Fitting a minibinder to the helices of a UPF0122 protein

A binder for this site on UPF0122 protein DIU84_01775, from a Bacillota bacterium, faces a mixed surface. Leucines and a tryptophan offer oily patches to bury, but they lie among arginines, aspartates and glutamines that need water or polar partners.

Target sequence: MVERRVHLALLYDFYGPLLTDRQRRFIELHYHQDWSLGEIAAAFGISRQAVHDLVRRAVAALEEYEARLGLVRRYRRQREAVDSLARCLDQSQQLLAAWQERGDPEDLRRLRLSLRRGRRLAQRLLREV

Starting binder: MSNIKLAKAILKLLNQALEAFEKLEKFSKKEDDDDDDDNRRRRRRILKKIIKLFKEAKRILRRLEEQ

Predicted structure:
Amino acid sequence: MVERRVHLALLYDFYGPLLTDRQRRFIELHYHQDWSLGEIAAAFGISRQAVHDLVRRAVAALEEYEARLGLVRRYRRQREAVDSLARCLDQSQQLLAAWQERGDPEDLRRLRLSLRRGRRLAQRLLREV
Amino acid sequence: MSNIKLAKAILKLLNQALEAFEKLEKFSKKEDDDDDDDNRRRRRRILKKIIKLFKEAKRILRRLEEQ
């Protein structure tokens, strides 16, 4: 699934240096370069089951690091806040432009709410950086 | 500029935009004969300030996205 692949990529980015050299190499080959476990096994002269076990233990180690440190979760919160704030600023500009054009009091009310949300998102972003 | 300083700058700009917006709301309720040239000029200045604050906040946010 796309979300699981993104999650593993983030785990690897943050915690990959904590893995053994072979664990990193097998994750790189299998997930980034799309080598099968059989191809890795042939290239490294070991059984397919040994490759599978090493990859499985490497992924489990990455998840254990995240369970204790939470760096991926913190990074995702930062990215979400940045993305949400960008959309909020775009919406605020659109509401201001619409109010300038039509004078609808509802656009002014929505603009006030959008600006307050933007402030909350900026406060959240400041906590996460 | 560090990410902390960039985030603080965005927050400051949004606070300033909210303050300016509150003034704009006040002057937007005056549609009778008391809506003189000074009030129209004041509303226009506030609107220009809000637009400038949005542009600056977006510029700083793009710097954060690049990091």

The 67-residue binder meets the target with two helices. All structures and changes in binding described here come from computational prediction, not laboratory measurement. Each step edits the parent, meaning the best binder so far.

Step 1 changes glutamate 22 to leucine and leucine 64 to arginine, and is predicted to impair binding. Leu22, on the first helix, only grazes target Arg112, while position 64, on the second, loses its light contact with target Leu125. The added leucine probably buries too little to compensate.

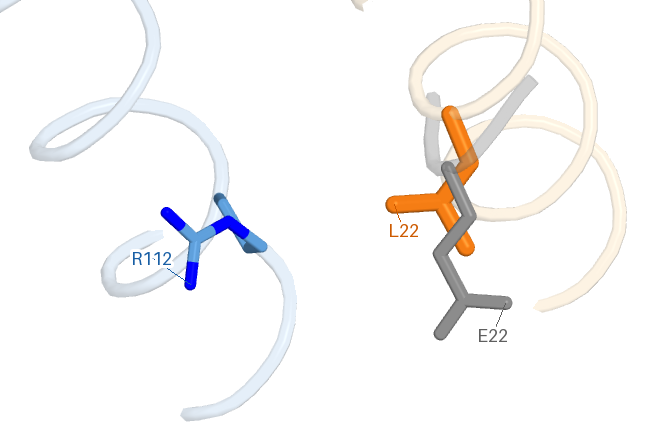
Glutamate 22 to leucine beside target Arg112, with the old side chain gray, the new one orange and the target blue. Each close-up shows one of several predicted models, with close polar atoms joined by dashes; some don't hold up in repeat predictions, and the text doesn't count them.

Step 2 changes leucine 11 to arginine, leucine 18 to phenylalanine, phenylalanine 54 to tyrosine and glutamate 65 to aspartate. Predicted binding is greatly impaired. All four original residues lie against the target, but the variant cannot be placed reliably, so the cause stays open.

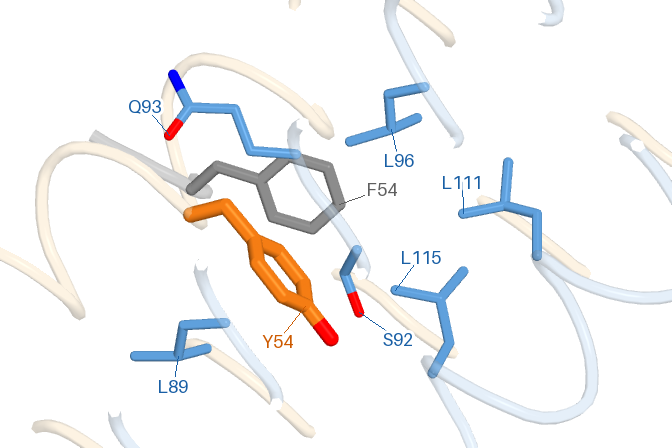
Phenylalanine 54 to tyrosine among target Ser92, Gln93, Leu96 and Leu115.

Step 3 combines leucine 11 to threonine, leucine 18 to valine, and glutamates 22 and 25 to tyrosine, and is predicted to impair binding severely. The binder docks differently: position 18 leaves target Leu115, Arg116 and Arg119 to skim Leu89 and Gln93. Shortening two leucines while losing Glu25's salt bridge to target Arg112 may undermine the original arrangement.

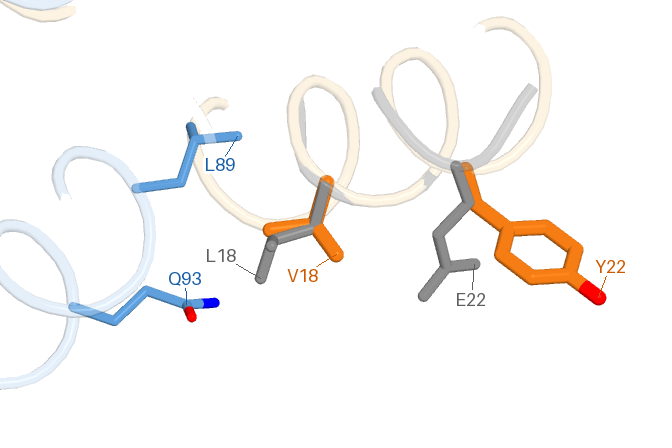
Leucine 18 to valine and glutamate 22 to tyrosine, with the old binder overlaid on the new pose and target Leu89 and Gln93 drawn.

Step 4, alanine 7 to leucine with glutamate 25 to arginine, is predicted to impair binding. Leu7 meets target Leu125 and Leu126, just as alanine does. Arg25, however, puts a positive charge beside target Arg112, and trading attraction for repulsion is the likelier cause.

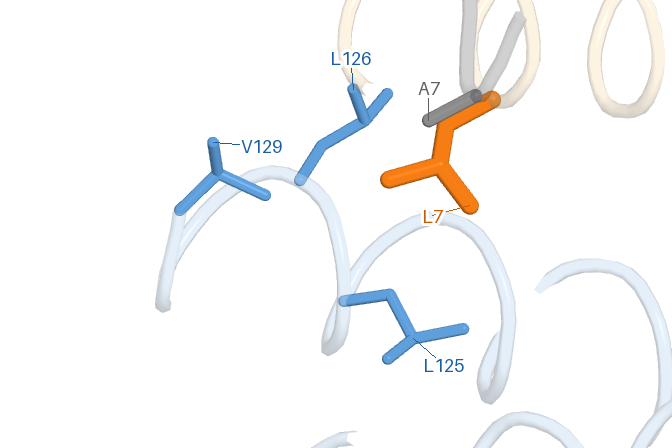
Alanine 7 to leucine near target Leu125, Leu126 and Val129.

Step 5 changes isoleucine 10 to methionine, glutamate 22 to tyrosine, glutamate 25 to glutamine and alanine 57 to isoleucine. The set is predicted to impair binding sharply, and no dependable complex emerges. Neutral glutamine cannot keep the salt bridge to target Arg112, and isoleucine may crowd the spot where Ala57 meets target Leu89.

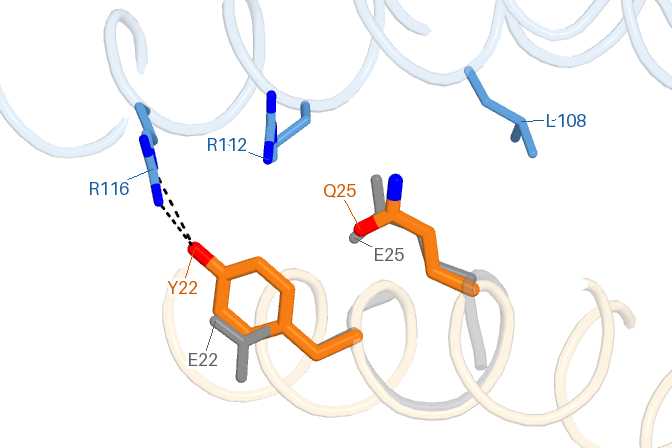
Glutamate 25 to glutamine and glutamate 22 to tyrosine, with target Leu108, Arg112 and Arg116.

In step 6, alanine 7 to lysine, lysine 8 to proline, leucine 14 to isoleucine and phenylalanine 21 to glutamate greatly impair predicted binding. The binder's placement is uncertain, but chemistry suggests two hazards. Proline disrupts helices, and glutamate brings a charge to where Phe21 nestles among target Leu108, Leu111 and Leu115.

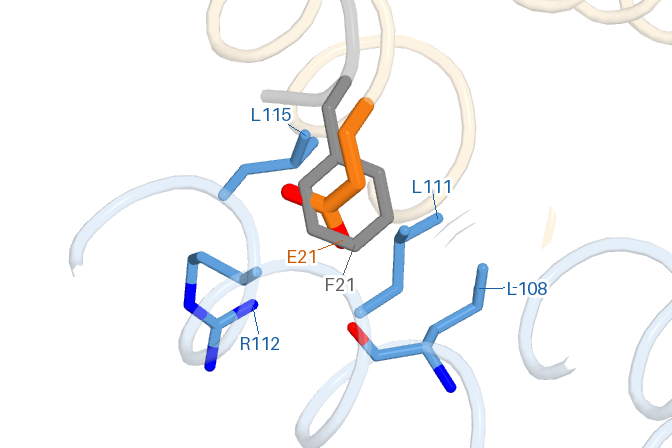
Phenylalanine 21 to glutamate among target Leu108, Leu111, Arg112 and Leu115.

Step 7 changes isoleucine 10 to valine, phenylalanine 21 to tryptophan, leucine 24 to phenylalanine and leucine 47 to aspartate. Modelled binding is heavily impaired, with no trustworthy docking. The larger rings may not fit, and aspartate seems a poor substitute for a leucine resting on target Leu96 and Gln100.

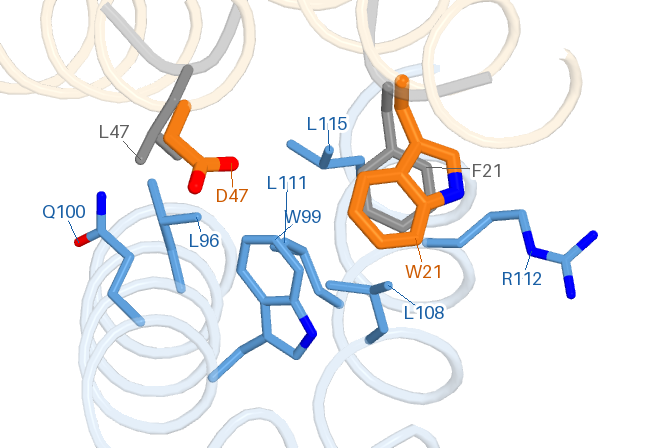
Phenylalanine 21 to tryptophan and leucine 47 to aspartate, with target Leu96, Trp99, Gln100 and Leu111.

Step 8 makes the edits glutamate 22 to aspartate, phenylalanine 54 to asparagine, lysine 58 to serine and leucine 61 to tyrosine. These are predicted to impair binding greatly. The new contacts are unresolved, but the second helix gives up both a broad hydrophobic ring and its salt bridge to target Asp90, plausibly too much at once.

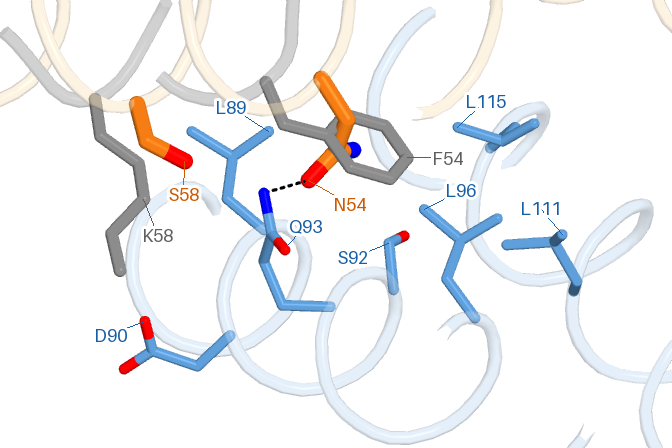
Phenylalanine 54 to asparagine and lysine 58 to serine, with target Leu89, Asp90, Gln93 and Leu96.

Step 9 changes leucines 24 and 47 to lysine, glutamate 25 to serine and leucine 61 to isoleucine. Predicted binding is severely impaired, and the binder finds no convincing position. Charges replace the leucines covering target Trp99 and Leu96, which may compound the loss of the bridge to target Arg112.

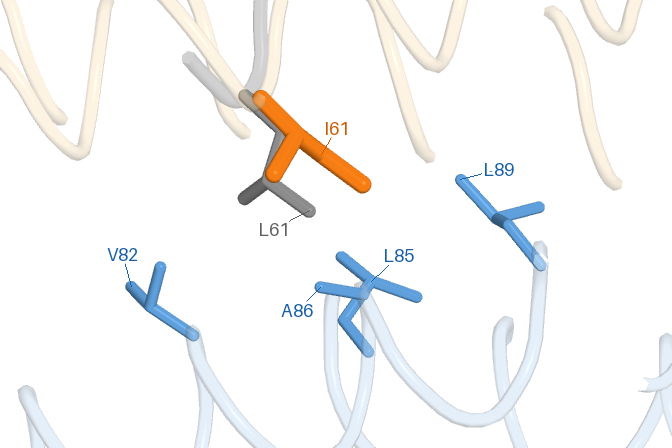
Leucine 61 to isoleucine near target Val82, Leu85, Ala86 and Leu89.

Step 10, serine 28 to alanine with isoleucine 51 to lysine, is predicted to improve binding. Both positions start with only glancing contacts. Ala28 now sits against target Trp99, while Lys51 lies along target Leu96 and hydrogen-bonds to Gln100. Alanine favors helices, and lysine offers an oily stem with a polar tip, so either could help. This design becomes the parent.

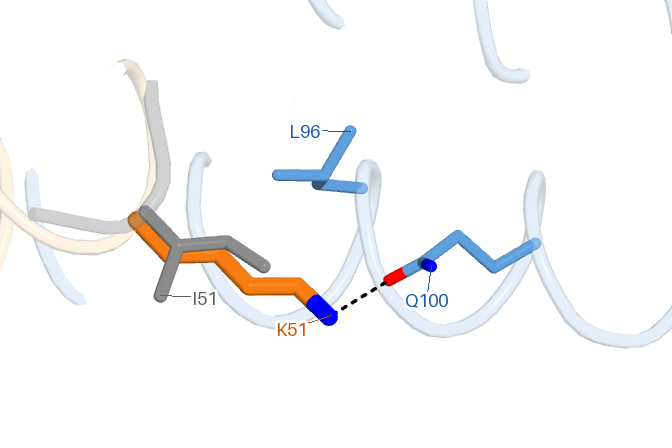
Isoleucine 51 to lysine beside target Leu96 and Gln100.

Step 11 changes isoleucine 4 to lysine, leucine 14 to methionine, phenylalanine 21 to histidine and alanine 28 to isoleucine, leaving predicted binding about the same. Met14 reaches beyond target Gly118 to Leu89, Leu115 and Arg119. His21 keeps the old ring's neighbors and hydrogen-bonds to the backbone of target Leu108. The cost of burying a polar ring may offset these additions, and the parent stays.

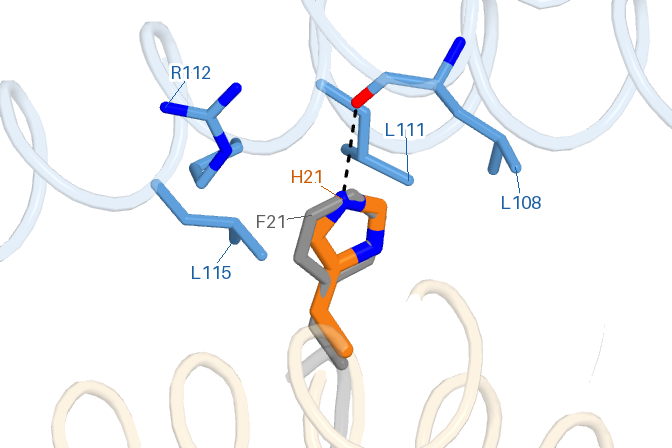
Phenylalanine 21 to histidine among target Leu108, Leu111, Arg112 and Leu115.

Step 12 changes leucine 18 to isoleucine, leucine 24 to tyrosine, lysine 49 to isoleucine and lysine 58 to arginine. Together they are predicted to improve binding. Tyr24 keeps leucine's contact with target Trp99, adds a hydrogen bond to it and reaches target Leu108. Arg58 retains the bridge to target Asp90 while exchanging contact with Gln93 for Ala86. Ile18 lets go of target Arg116, and Ile49 has no lasting partner. No single edit can be credited, and all four pass into the new parent.

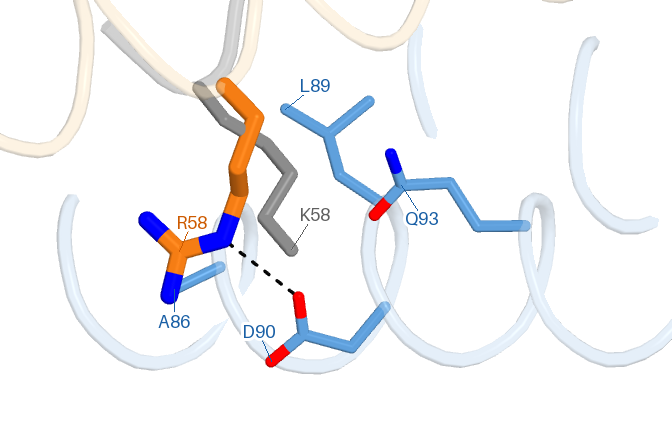
Lysine 58 to arginine near target Ala86, Leu89, Asp90 and Gln93.

Step 13, isoleucine 18 to alanine with glutamate 65 to alanine, makes little difference to predicted binding and is not kept. Ala18 still meets target Leu115 and Arg119. Ala65 loosens contact with target Val82 but removes a negative charge near target Asp83, effects that may cancel.

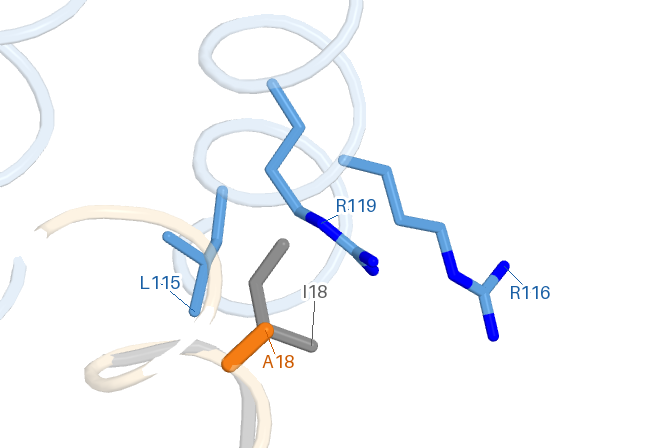
Isoleucine 18 to alanine near target Leu115, Arg116 and Arg119.

Step 14 pairs lysine 55 to glutamate with leucine 64 to tyrosine, and is predicted to impair binding. Position 55 merely brushes target Gln93 either way. Tyr64 settles on target Val82, but the position's backbone hydrogen bond to target Arg79 disappears, as does binder Glu65's contact with Val82. The ring may be displacing the helix end.

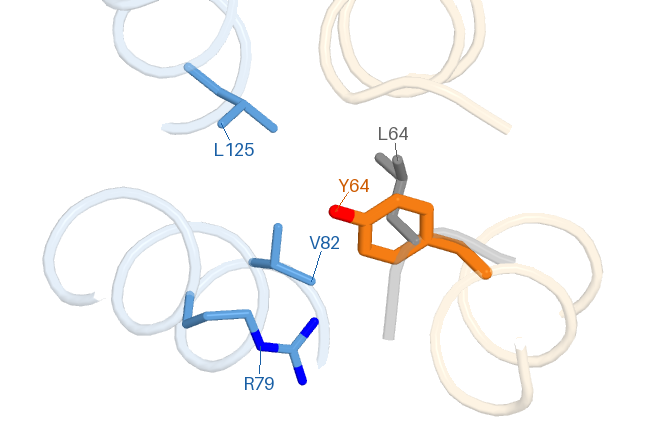
Leucine 64 to tyrosine near target Arg79, Val82 and Leu125.

In step 15, alanine 17 to glutamine, glutamate 22 to serine, leucine 47 to arginine and leucine 64 to phenylalanine are predicted to impair binding greatly. No reliable structure explains this. A charge at 47 and a ring at 64 are suspects, as is added bulk beside target Leu115.

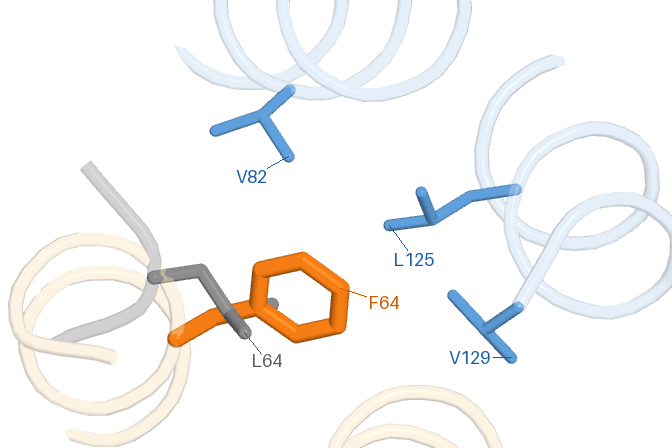
Leucine 64 to phenylalanine near target Val82, Leu125 and Val129.

Step 16 changes leucine 11 to lysine, glutamate 22 to alanine, lysine 51 to glutamate and phenylalanine 54 to tyrosine. Predicted binding holds roughly level, so the parent remains. Lys11 keeps target Gln123 but loses Ala122, and Tyr54 trades target Leu96 and Leu111 for Leu89. Glu51 rests on target Leu96 as lysine does, suggesting that the stem matters more than the charge.

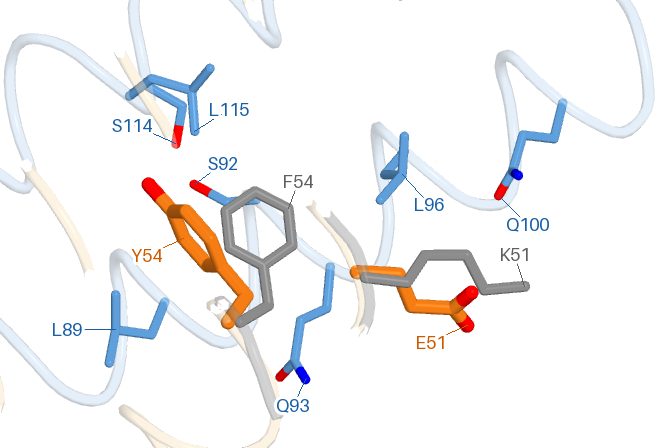
Phenylalanine 54 to tyrosine and lysine 51 to glutamate, with target Leu89, Gln93, Leu96 and Leu115.

Step 17, tyrosine 24 to alanine with phenylalanine 54 to leucine, leaves modelled binding essentially unchanged and is not adopted. Ala24 loses touch with target Trp99 and Leu108, and Leu54 with target Leu96 and Leu111. Binder Leu47 now covers Leu96 and Trp99, which may compensate.

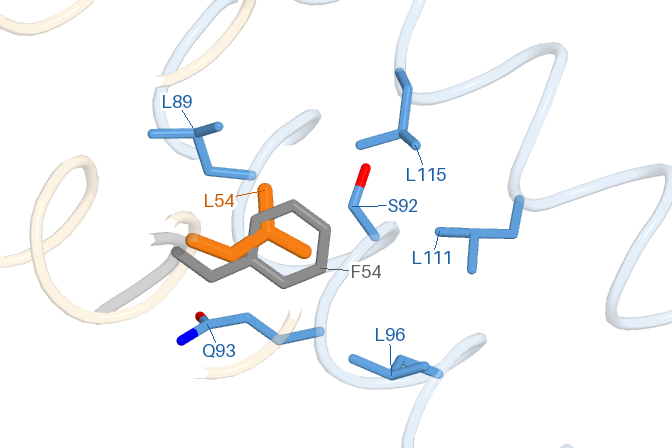
Phenylalanine 54 to leucine among target Ser92, Gln93, Leu96 and Leu115.

The best design carries the edits of steps 10 and 12. Its interface is modelled with confidence, and it is predicted to bind far better than the start.

Final sequence: MSNIKLAKAILKLLNQAIEAFEKYEKFAKKEDDDDDDDNRRRRRRILKIIKKLFKEARRILRRLEEQ

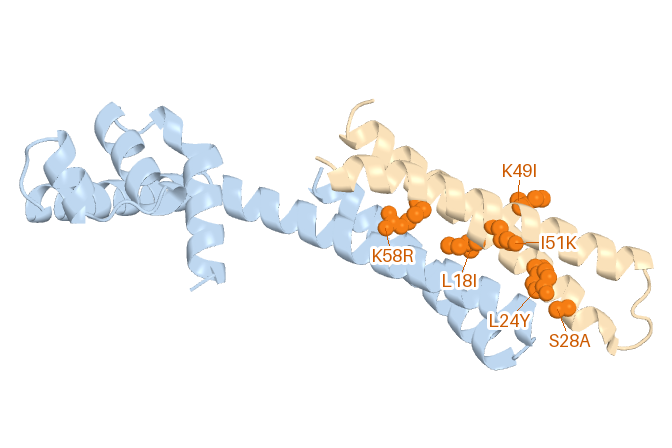
The final complex, with the target pale blue, the binder pale orange and side chains that differ from the start as orange spheres.

The predictions favor a hydrophobic face spanning both binder helices, carried by Ala7, Leu11, Leu14, Ile18, Phe21, Leu47, Phe54 and Leu61. Matched charges flank it: an acid at 25 for target Arg112 and a base at 58 for target Asp90. Alanine at 28, tyrosine at 24 and a long polar side chain at 51 suit the region around target Leu96 and Trp99, although none is tested alone. In some combinations, position 11 accepts lysine, 18 and 24 accept alanine, 21 accepts histidine, and 54 accepts tyrosine or leucine.

The predictions disfavor designs that replace Glu25 or Leu61, put a charge at 47, or put arginine or a ring at 64. They also caution against proline in the first helix, an acid at 21 and a small polar residue at 54. Each of these warnings is inferred from edits made in groups.